# Editing a nanobody against a HEPN domain protein

The target, a HEPN domain-containing protein from Pseudomonadota: MADLEHASSLLRMAHKDFNALVGMQGNSLFVDEIFGFHVQQAVEKALKAWLCICGGDGYPMTHELARLFTLLENQGEEVEPFWSLVQYTMFAVQARYEEGVADMDEPIDRAAEIRNVLTLLTCVEKLMVSKPLA

The starting binder, a nanobody (VHH): QVQLVETGGGLVQPGGSLKLSCAASGSIDDDASLGWYRQAPGKQRELVATMMINGEIISEDSVKGRFTISRDNAKNTVYLQMNSLKPEDTAVYYCNALLNARSVDDYWGQGTQVTVSS

In silico complex, binder last:
């Protein structure tokens, strides 16, 4: 059975992370590590909400986006448009201070990632509202 | 199969107001994500404001309190009321609709120029 109440709660929290991304879009005072952290958080919450919609027993306590994507694929969900977001796992809050956190080869394209996160959130919300309760 | 047409751009003095309209032709679900983007010369197209499916409005900090997005589902139209315009708001403004997020189908309008200059 889908857990739409929990999915809705996760999406509301993901919207707060998305709002932060939009706020940082034009402000170079926010370093890419902070922007990337909020991308990772929004995506993690969205994928966990997606898993709740699929009606499984929930999701693992993980920041590893590839694991969440794989679980969705194993349930037959089409996640290919979003796979590039897996690269944001490296921005997870878990862990001590790490010297190599800014390991990306290029600066983050903030406009592109805001659009990618919005697309993911829209996909998950549309799936939630199209699910009839059994 | 959806066409978006923006209107309402123009030249305005700093402190002035404009109201942009984006009319959709074709079928748009009430749960489509609708938003406004802008592209200033030499810059990427950036999100200005979007209405999330749940009705929540998320907008860029520099336009909060000045710009208001609204939607009239009966007319398949989304609006951007722009108040207290500044020269840095000068850009081509685009309407975007996300209709079928699983296939990543989105639609863009042609854009409307907004110029804020004394």
């Amino acid at each position: 059975m889908a857990d739409l109440e929990h999915a809705s709660s996760l999406l509301r929290m993901a919207h707060k992370d998305f709002n932060a991304l939009v706020g940082m879009q034009g402000n170079s005072l926010f370093v890419d590590e902070i922007f990337g952290f909020h991308v990772q958080q929004a995506v993690e919450k969205a994928l966990k909400a997606w898993l709740c919609i699929c009606g499984g027993d929930g999701y693992p306590m993980t920041h590893e986006l590839a694991r969440l994507f794989t679980l969705l694929e194993n349930q037959g969900e089409e996640v290919e448009p979003f796979w590039s977001l897996v690269q944001y796992t490296m921005f997870a809050v878990q862990a001590r201070y790490e010297e190599g956190v800014a390991d990306m080869d290029e600066p983050i394209d903030r406009a592109a990632e805001i659009r990618n996160v919005l697309t993911l959130l829209t996909c998950v919300e549309k799936l939630m509202v199209s699910k009839p309760l059994a | 199969q959806v066409q978006l047409v923006e209107t309402g751009g123009g030249l305005v003095q700093p402190g002035g107001s404009l109201k942009l309209s984006c009319a959709a032709s074709g079928s748009i679900d009430d749960d489509a994500s609708l938003g406004w983007y802008r592209q200033a010369p030499g810059k990427q197209r950036e999100l200005v404001a979007t209405m999330m499916i749940n009705g929540e409005i998320i907008s860029e900090d520099s336009v909060k309190g000045r710009f208001t997005i609204s939607r009239d589902n009966a007319k398949n139209t989304v609006y951007l009321q722009m108040n207290s315009l500044k020269p840095e708001d000068t850009a081509v403004y685009y309407c975007n609709a996300l209709l079928n997020a699983r296939s990543v189908d989105d639609y863009w309008g042609q854009g409307t120029q907004v110029t804020v200059s004394s």

The site is almost entirely helical. One stretch of the target presents His15, Phe18, Asn19 and Val22, while another runs from Arg115 through Leu118 and Thr122 to Glu125 and Lys126. The nanobody meets this mix of greasy and charged side chains with its framework and its three binding loops, CDR1, CDR2 and CDR3. Residues are numbered sequentially along each chain, without an antibody numbering scheme.

Nothing here was measured at the bench: the structures and the effects on binding are all computed. Each step edits the parent, meaning the best design so far, and is judged against it.

## 1. I58P + R102N

Together, I58P + R102N are predicted to be very harmful. In the parent, binder Ile58 rests against target Phe18, Asn19 and Val22, and binder Arg102 forms a salt bridge with target Glu77. The variant has no reliable bound structure. Proline lacks a backbone NH and may distort the strand around position 58, though the edits cannot be judged separately.

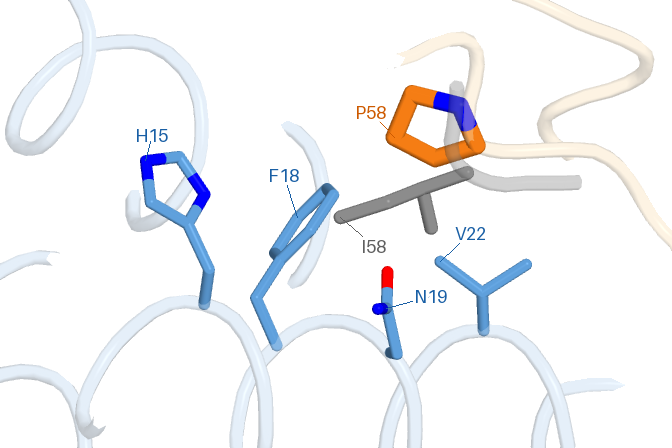
I58P beside target His15, Phe18, Asn19 and Val22, with the old side chain gray, the new one orange and target residues blue. Here and below, any dashes link polar atoms that lie close in one sampled model; a bond that most other predictions lack is treated as absent in the text.

## 2. N54S + V104I

The pair N54S + V104I is predicted to be helpful. Binder Ser54 only grazes target His15 and Glu125, as asparagine did. Binder Ile104 keeps valine's contact with target Pro81 and also reaches Thr119, so its extra carbon plausibly fills spare room. Binder Asp31 also settles against target Lys126. Both edits join the parent.

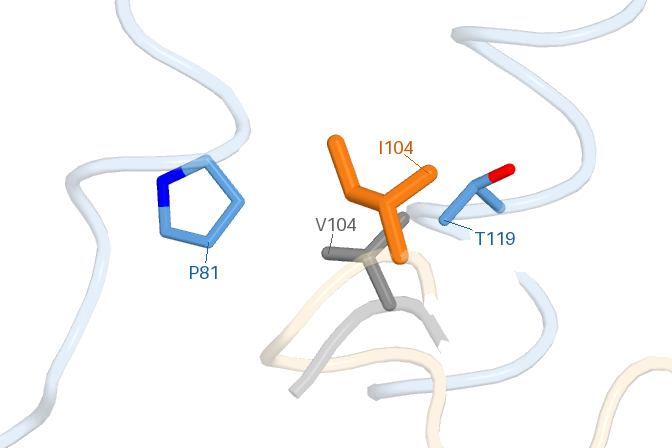
V104I with target Pro81 and Thr119.

## 3. L98Y + N100D

Making L98Y + N100D is predicted to be strongly harmful. The parent's Leu98 lies against target Thr122, while its Asn100 hardly meets Lys126. The edited nanobody cannot be placed with confidence. A tyrosine ring may be too bulky for position 98, but the added negative charge could also matter.

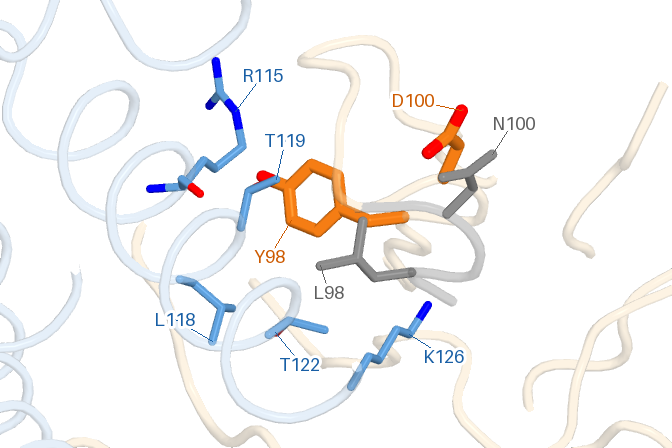
L98Y + N100D near target Arg115, Leu118, Thr119, Thr122 and Lys126.

## 4. S33K + E56S + L98Y + L99I

The combination S33K + E56S + L98Y + L99I is predicted to be very harmful. In the parent, Ser33 and Leu98 both touch target Thr122, Glu56 hydrogen-bonds to target His15, and the Leu99 backbone bonds to target Lys126. No dependable complex emerges afterward, perhaps because lysine and tyrosine crowd the same part of the helix.

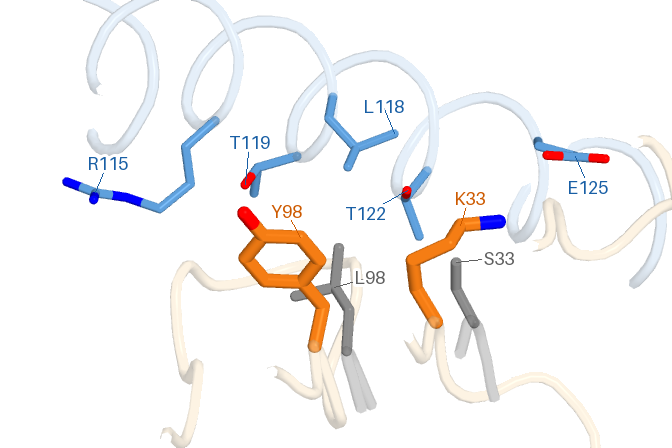
L98Y + S33K facing target Arg115, Leu118, Thr119, Thr122 and Glu125.

## 5. S54V + E56N

With S54V + E56N, the change is predicted to be harmful. Binder Val54 makes fuller contact with target Glu125 than serine did, binder Asn56 preserves the hydrogen bond to target His15, and binder Ile53 picks up target Thr122. These contacts do not explain the setback, and the parent stands.

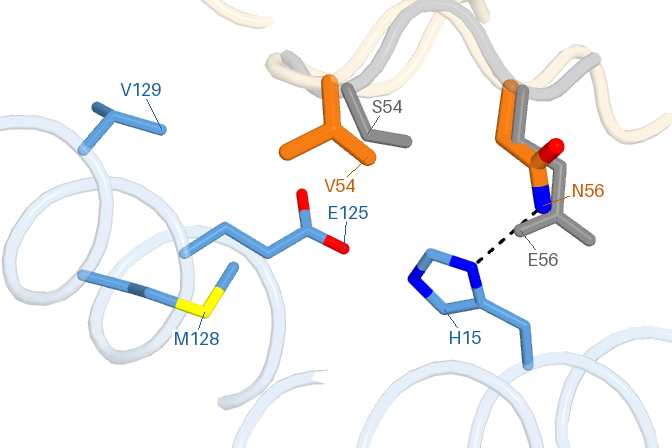
S54V + E56N with target His15, Glu125, Met128 and Val129.

## 6. I53Q + I58M + R102E + D106E

As a set, I53Q + I58M + R102E + D106E are predicted to be severely harmful. They replace the binder's isoleucines on both helices and alter its salt-bridge partners for target Glu77 and Arg115. The variant finds no convincing position. Repulsion between binder Glu102 and target Glu77 is one possible cause among several.

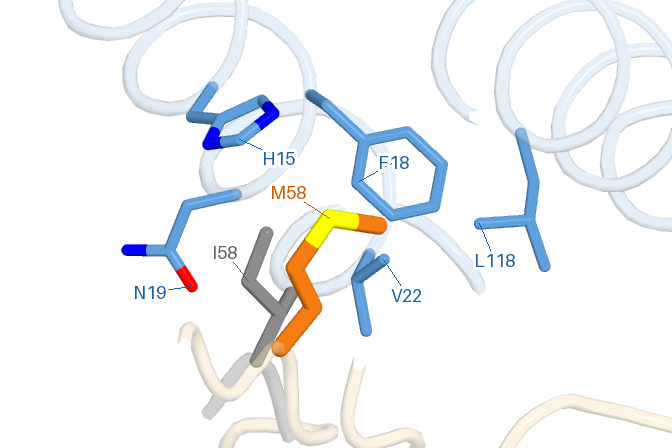
I58M, overlaid on the parent's pose, with target His15, Phe18, Asn19, Val22 and Leu118.

## 7. D31E + I58D

The edits D31E + I58D are predicted to be very harmful. The first lengthens the binder side chain that pairs with target Lys126, and the second puts a charge where isoleucine covered target Phe18 and Val22. There is no trustworthy structure to inspect, but the cost of burying a carboxylate against nonpolar groups makes I58D a reasonable suspect.

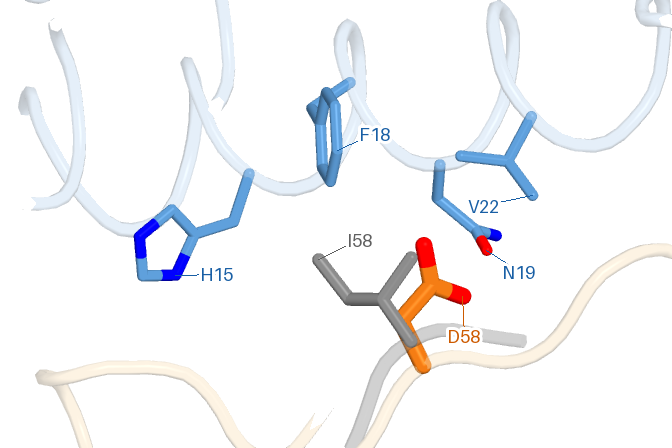
I58D, overlaid on the parent's pose, near target His15, Phe18, Asn19 and Val22.

## 8. A101T + D106E

Introducing A101T + D106E is predicted to be harmful. Binder Thr101 loses alanine's contacts with target Thr122 and Cys123, and binder Glu106 merely brushes target Arg115, where aspartate made a salt bridge. Hydrogen bonds from binder Tyr37 and Asn96 to that arginine also vanish, as does binder Arg102's bridge to target Glu77. Since glutamate keeps the charge, the groups around Arg115 may be sensitive to side-chain length.

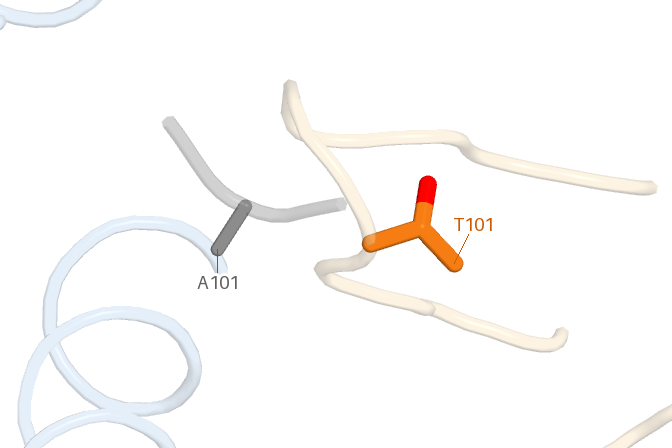
A101T, with the old binder overlaid on the new pose and no target residue near enough to draw.

## 9. N96V + L99I + R102N + D106S

Taken together, N96V + L99I + R102N + D106S are predicted to be highly harmful. The binder gives up Asn96 and Asp106, which hold target Arg115, along with the arginine that pairs with target Glu77. Its placement becomes uncertain. Stripping partners from Arg115 is a plausible cause, although no edit is isolated.

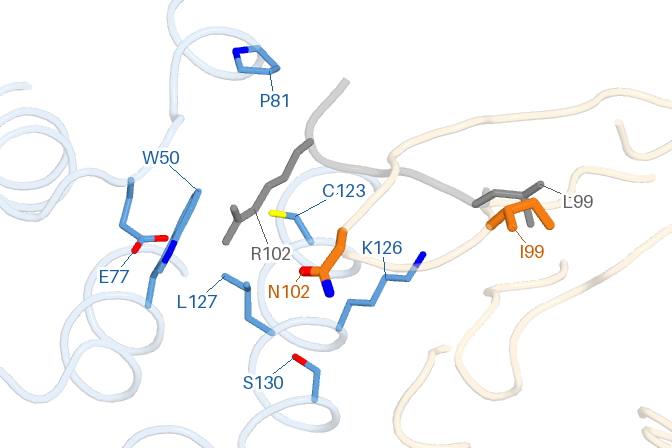
R102N + L99I, overlaid on the parent's pose, with target Trp50, Glu77, Pro81, Cys123, Lys126, Leu127 and Ser130.

## 10. L98N + D106T

The pairing L98N + D106T is predicted to be very harmful. A polar amide replaces the binder's leucine against target Thr122, and neutral threonine cannot reproduce aspartate's salt bridge to target Arg115. Either loss could explain why no well-defined complex appears.

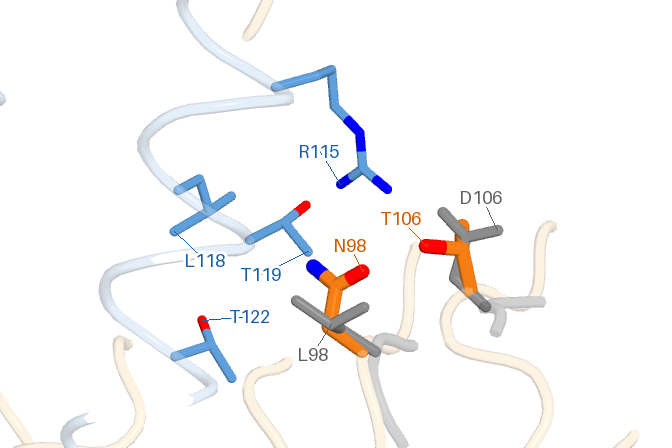
L98N + D106T, overlaid on the parent's pose, beside target Arg115, Leu118, Thr119 and Thr122.

## 11. I58T + N96M

Next comes I58T + N96M, which is predicted to be harmful. Binder Thr58 keeps isoleucine's contacts and adds hydrogen bonds to target His15 and Asn19, while binder Ser33 gains one to target Thr122. However, binder Met96 trades asparagine's bond to target Arg115 for a faint touch on Leu118. Binder Tyr37 also lets go of Arg115, and binder Gln44 of target Asp109. The new bonds apparently fail to repay these losses.

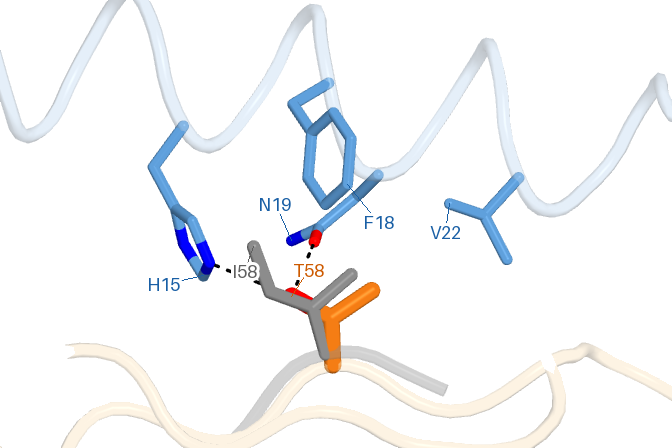
I58T among target His15, Phe18, Asn19 and Val22.

## 12. I58V + L99F

Combining I58V + L99F is predicted to be strongly harmful. Valine trims the binder side chain facing target Phe18, Asn19 and Val22, and phenylalanine enlarges a residue whose backbone bonds to target Lys126. The resulting complex is too uncertain to read. The larger ring may disturb the shape of CDR3, but the contacts cannot establish that.

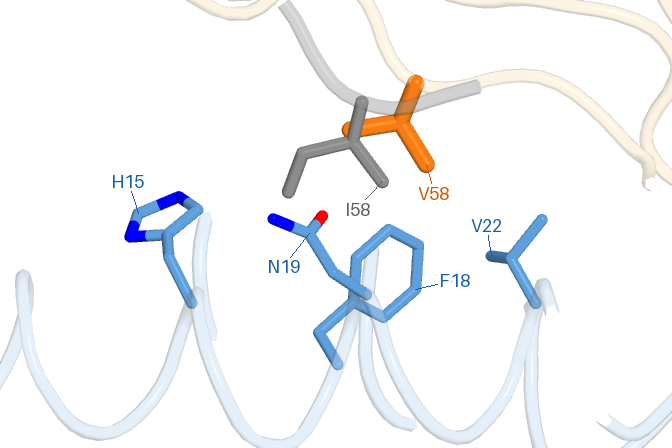
I58V next to target His15, Phe18, Asn19 and Val22.

## 13. M52F + E56Y + I58V + L98I

The set M52F + E56Y + I58V + L98I is predicted to be helpful. Binder Phe52 retains methionine's contacts with target His15, Leu118 and Leu121 and adds Phe18 and Glu125, spanning both helices. Binder Tyr56 leans on target His15 without glutamate's hydrogen bond. Binder Ile98 touches target Leu118 as well as Thr122, which gains a hydrogen bond from binder Ser33.

Fuller nonpolar packing probably accounts for the gain, though no single edit can claim it. Binder Val58 keeps isoleucine's contacts, which points to L99F as the likelier problem in step 12. All four edits carry forward.

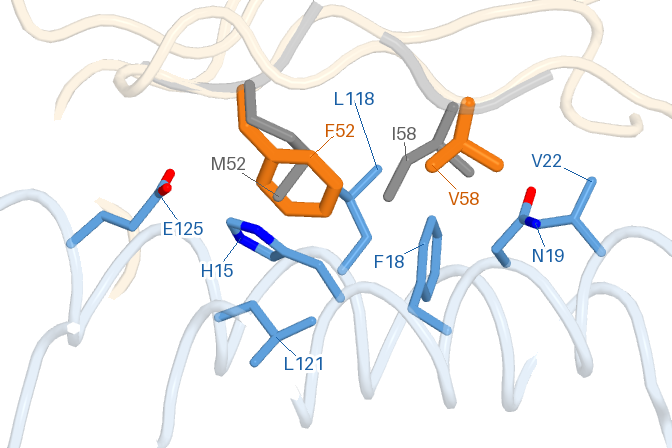
M52F + I58V with target His15, Phe18, Asn19, Val22, Leu118, Leu121 and Glu125.

## 14. D29R + S33P

In CDR1, D29R + S33P is predicted to be harmful. Binder Pro33 still touches target Thr122 but lacks serine's hydrogen bond, and binder Arg29 makes no lasting contact where aspartate skimmed target Lys126. Binder Asp31 loses a backbone bond to that lysine, while binder Ser54 gains one to target Glu125. The missing hydroxyl, or a positive charge near the lysine, may be responsible.

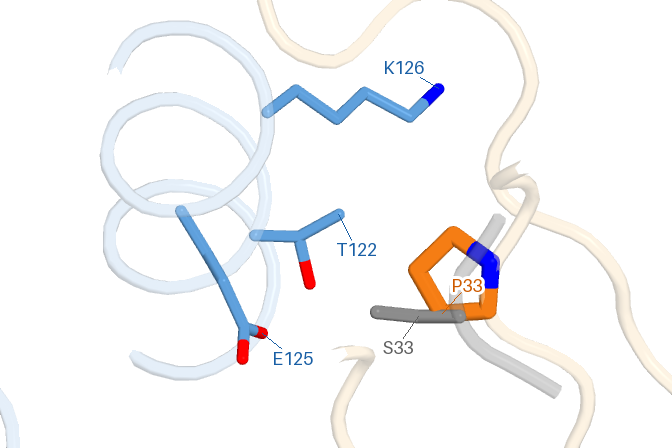
S33P beside target Thr122, Glu125 and Lys126.

## 15. N100P + R102P

In CDR3, N100P + R102P is predicted to be helpful. Binder Asn100 had no stable partner, whereas Pro100 nestles against target Thr122, Cys123 and Lys126. Binder Pro102 gives up arginine's contacts, including the salt bridge to target Glu77.

Elsewhere, binder Asp31, Tyr37 and Ile53 gain packing, the backbone bonds from binder Asp31 and Leu99 to target Lys126 disappear, and binder Leu47 leaves target Ile114. Proline restricts the backbone, so the pair may hold the loop in a shape that suits the helix. This variant becomes the parent.

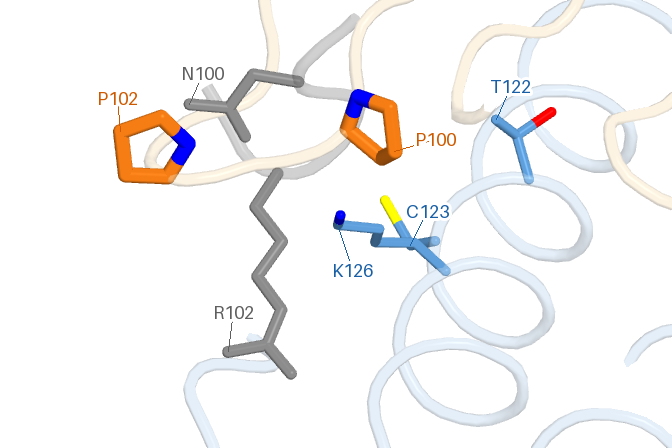
N100P + R102P, with the old binder overlaid on the new pose, near target Thr122, Cys123 and Lys126.

## 16. T50F + Y56I

Applying T50F + Y56I is predicted to be very harmful. Binder Phe50 presses on target Leu118, which threonine scarcely reached, and binder Ile56 still meets target His15. Yet the binder loses Tyr37's hydrogen bond to target Arg115, Gln44's contact with target Ala111 and Ile53's packing against target Glu125. Such scattered losses suggest that the new ring may wedge the surfaces apart.

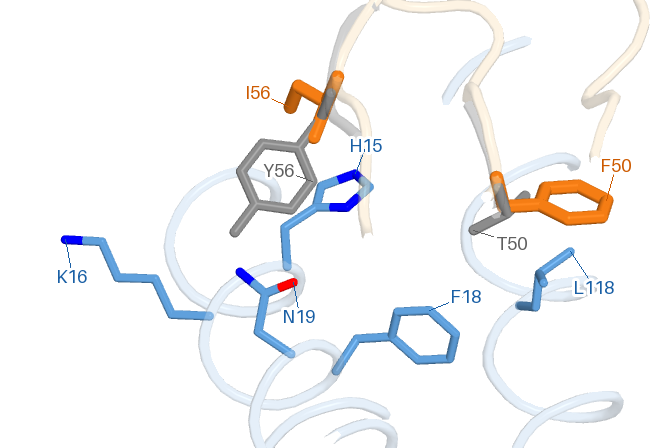
T50F + Y56I with target His15, Lys16, Phe18, Asn19 and Leu118.

## 17. I53T + I98Y

For I53T + I98Y, the effect is predicted to be severely harmful. The parent's Ile53 covers target Thr122, Glu125 and Lys126, and its Ile98 fits against target Leu118, Thr119 and Thr122. As in steps 3 and 4, a binder with Tyr98 has no credible bound arrangement. The repetition suggests a size limit, although tyrosine is never tested alone.

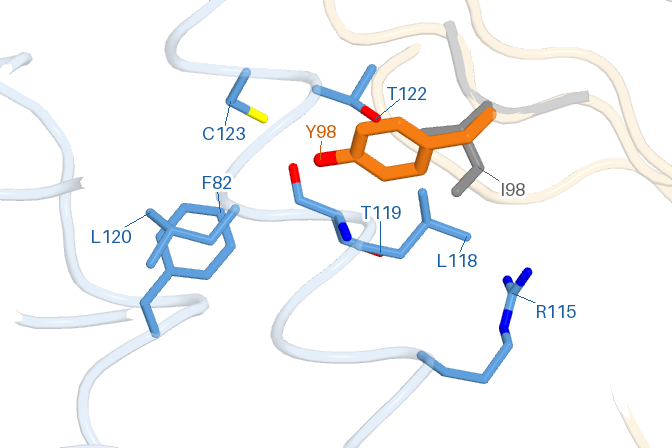
I98Y, overlaid on the parent's pose, with target Phe82, Arg115, Leu118, Thr119, Leu120, Thr122 and Cys123.

## 18. F52L + Y56E + A101G + P102G

Jointly, F52L + Y56E + A101G + P102G are predicted to be very harmful. The binder loses both aromatic rings beside target His15 and the methyl group of Ala101, a residue that touches target Lys126. It can no longer be positioned reliably. Thinner packing and a floppier, glycine-rich CDR3 could both contribute.

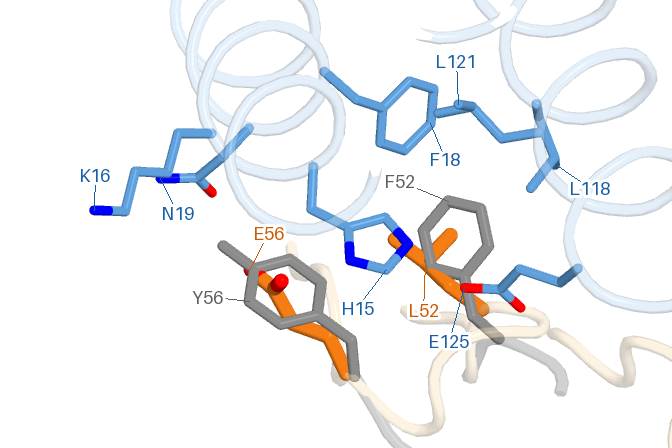
F52L + Y56E, overlaid on the parent's pose, with target His15, Lys16, Phe18, Asn19, Leu118, Leu121 and Glu125.

## What this target wants from a binder

The best design is the parent from step 15, predicted to be far better than the start. It carries M52F + N54S + E56Y + I58V + L98I + N100P + R102P + V104I.

Its sequence: QVQLVETGGGLVQPGGSLKLSCAASGSIDDDASLGWYRQAPGKQRELVATMFISGYIVSEDSVKGRFTISRDNAKNTVYLQMNSLKPEDTAVYYCNAILPAPSIDDYWGQGTQVTVSS

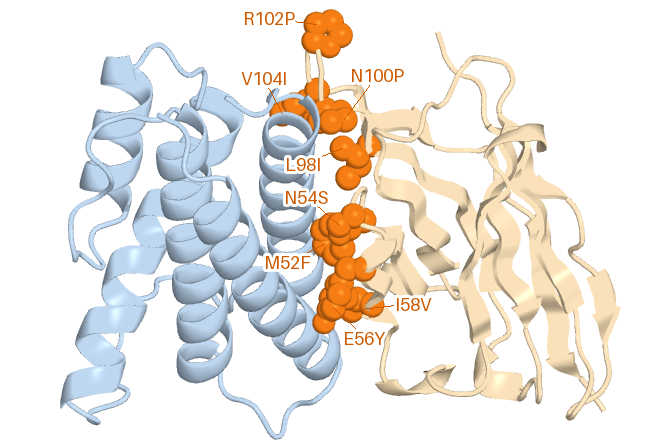
The whole final complex, with the target pale blue, the binder pale orange and side chains that differ from the start as orange spheres.

The predictions favor close nonpolar packing across both helices. In the binder's CDR2, that means aromatic rings at 52 and 56 around target His15, isoleucine at 53, and valine or isoleucine at 58, which shares target Phe18 and Val22 with framework Leu47. In CDR3, they favor isoleucines at 98 and 104 near target Thr119, and prolines at 100 and 102, the first lying against the helix. These edits arrived in groups, so their individual contributions remain uncertain.

The predictions also favor keeping particular polar contacts. Target Arg115 is surrounded by binder Tyr37, Asn96, Asp106 and Trp108, and every variant that edits 96 or 106 fares worse. Binder Asp31 supplies a negative charge for target Lys126, and binder Ser33 a small hydroxyl for target Thr122. The salt bridge to target Glu77, by contrast, appears dispensable.

On the same evidence, the binder should avoid large rings at 50, 98 and 99, proline or a negative charge at 58, and edits that gain a local contact while loosening the hold on target Arg115.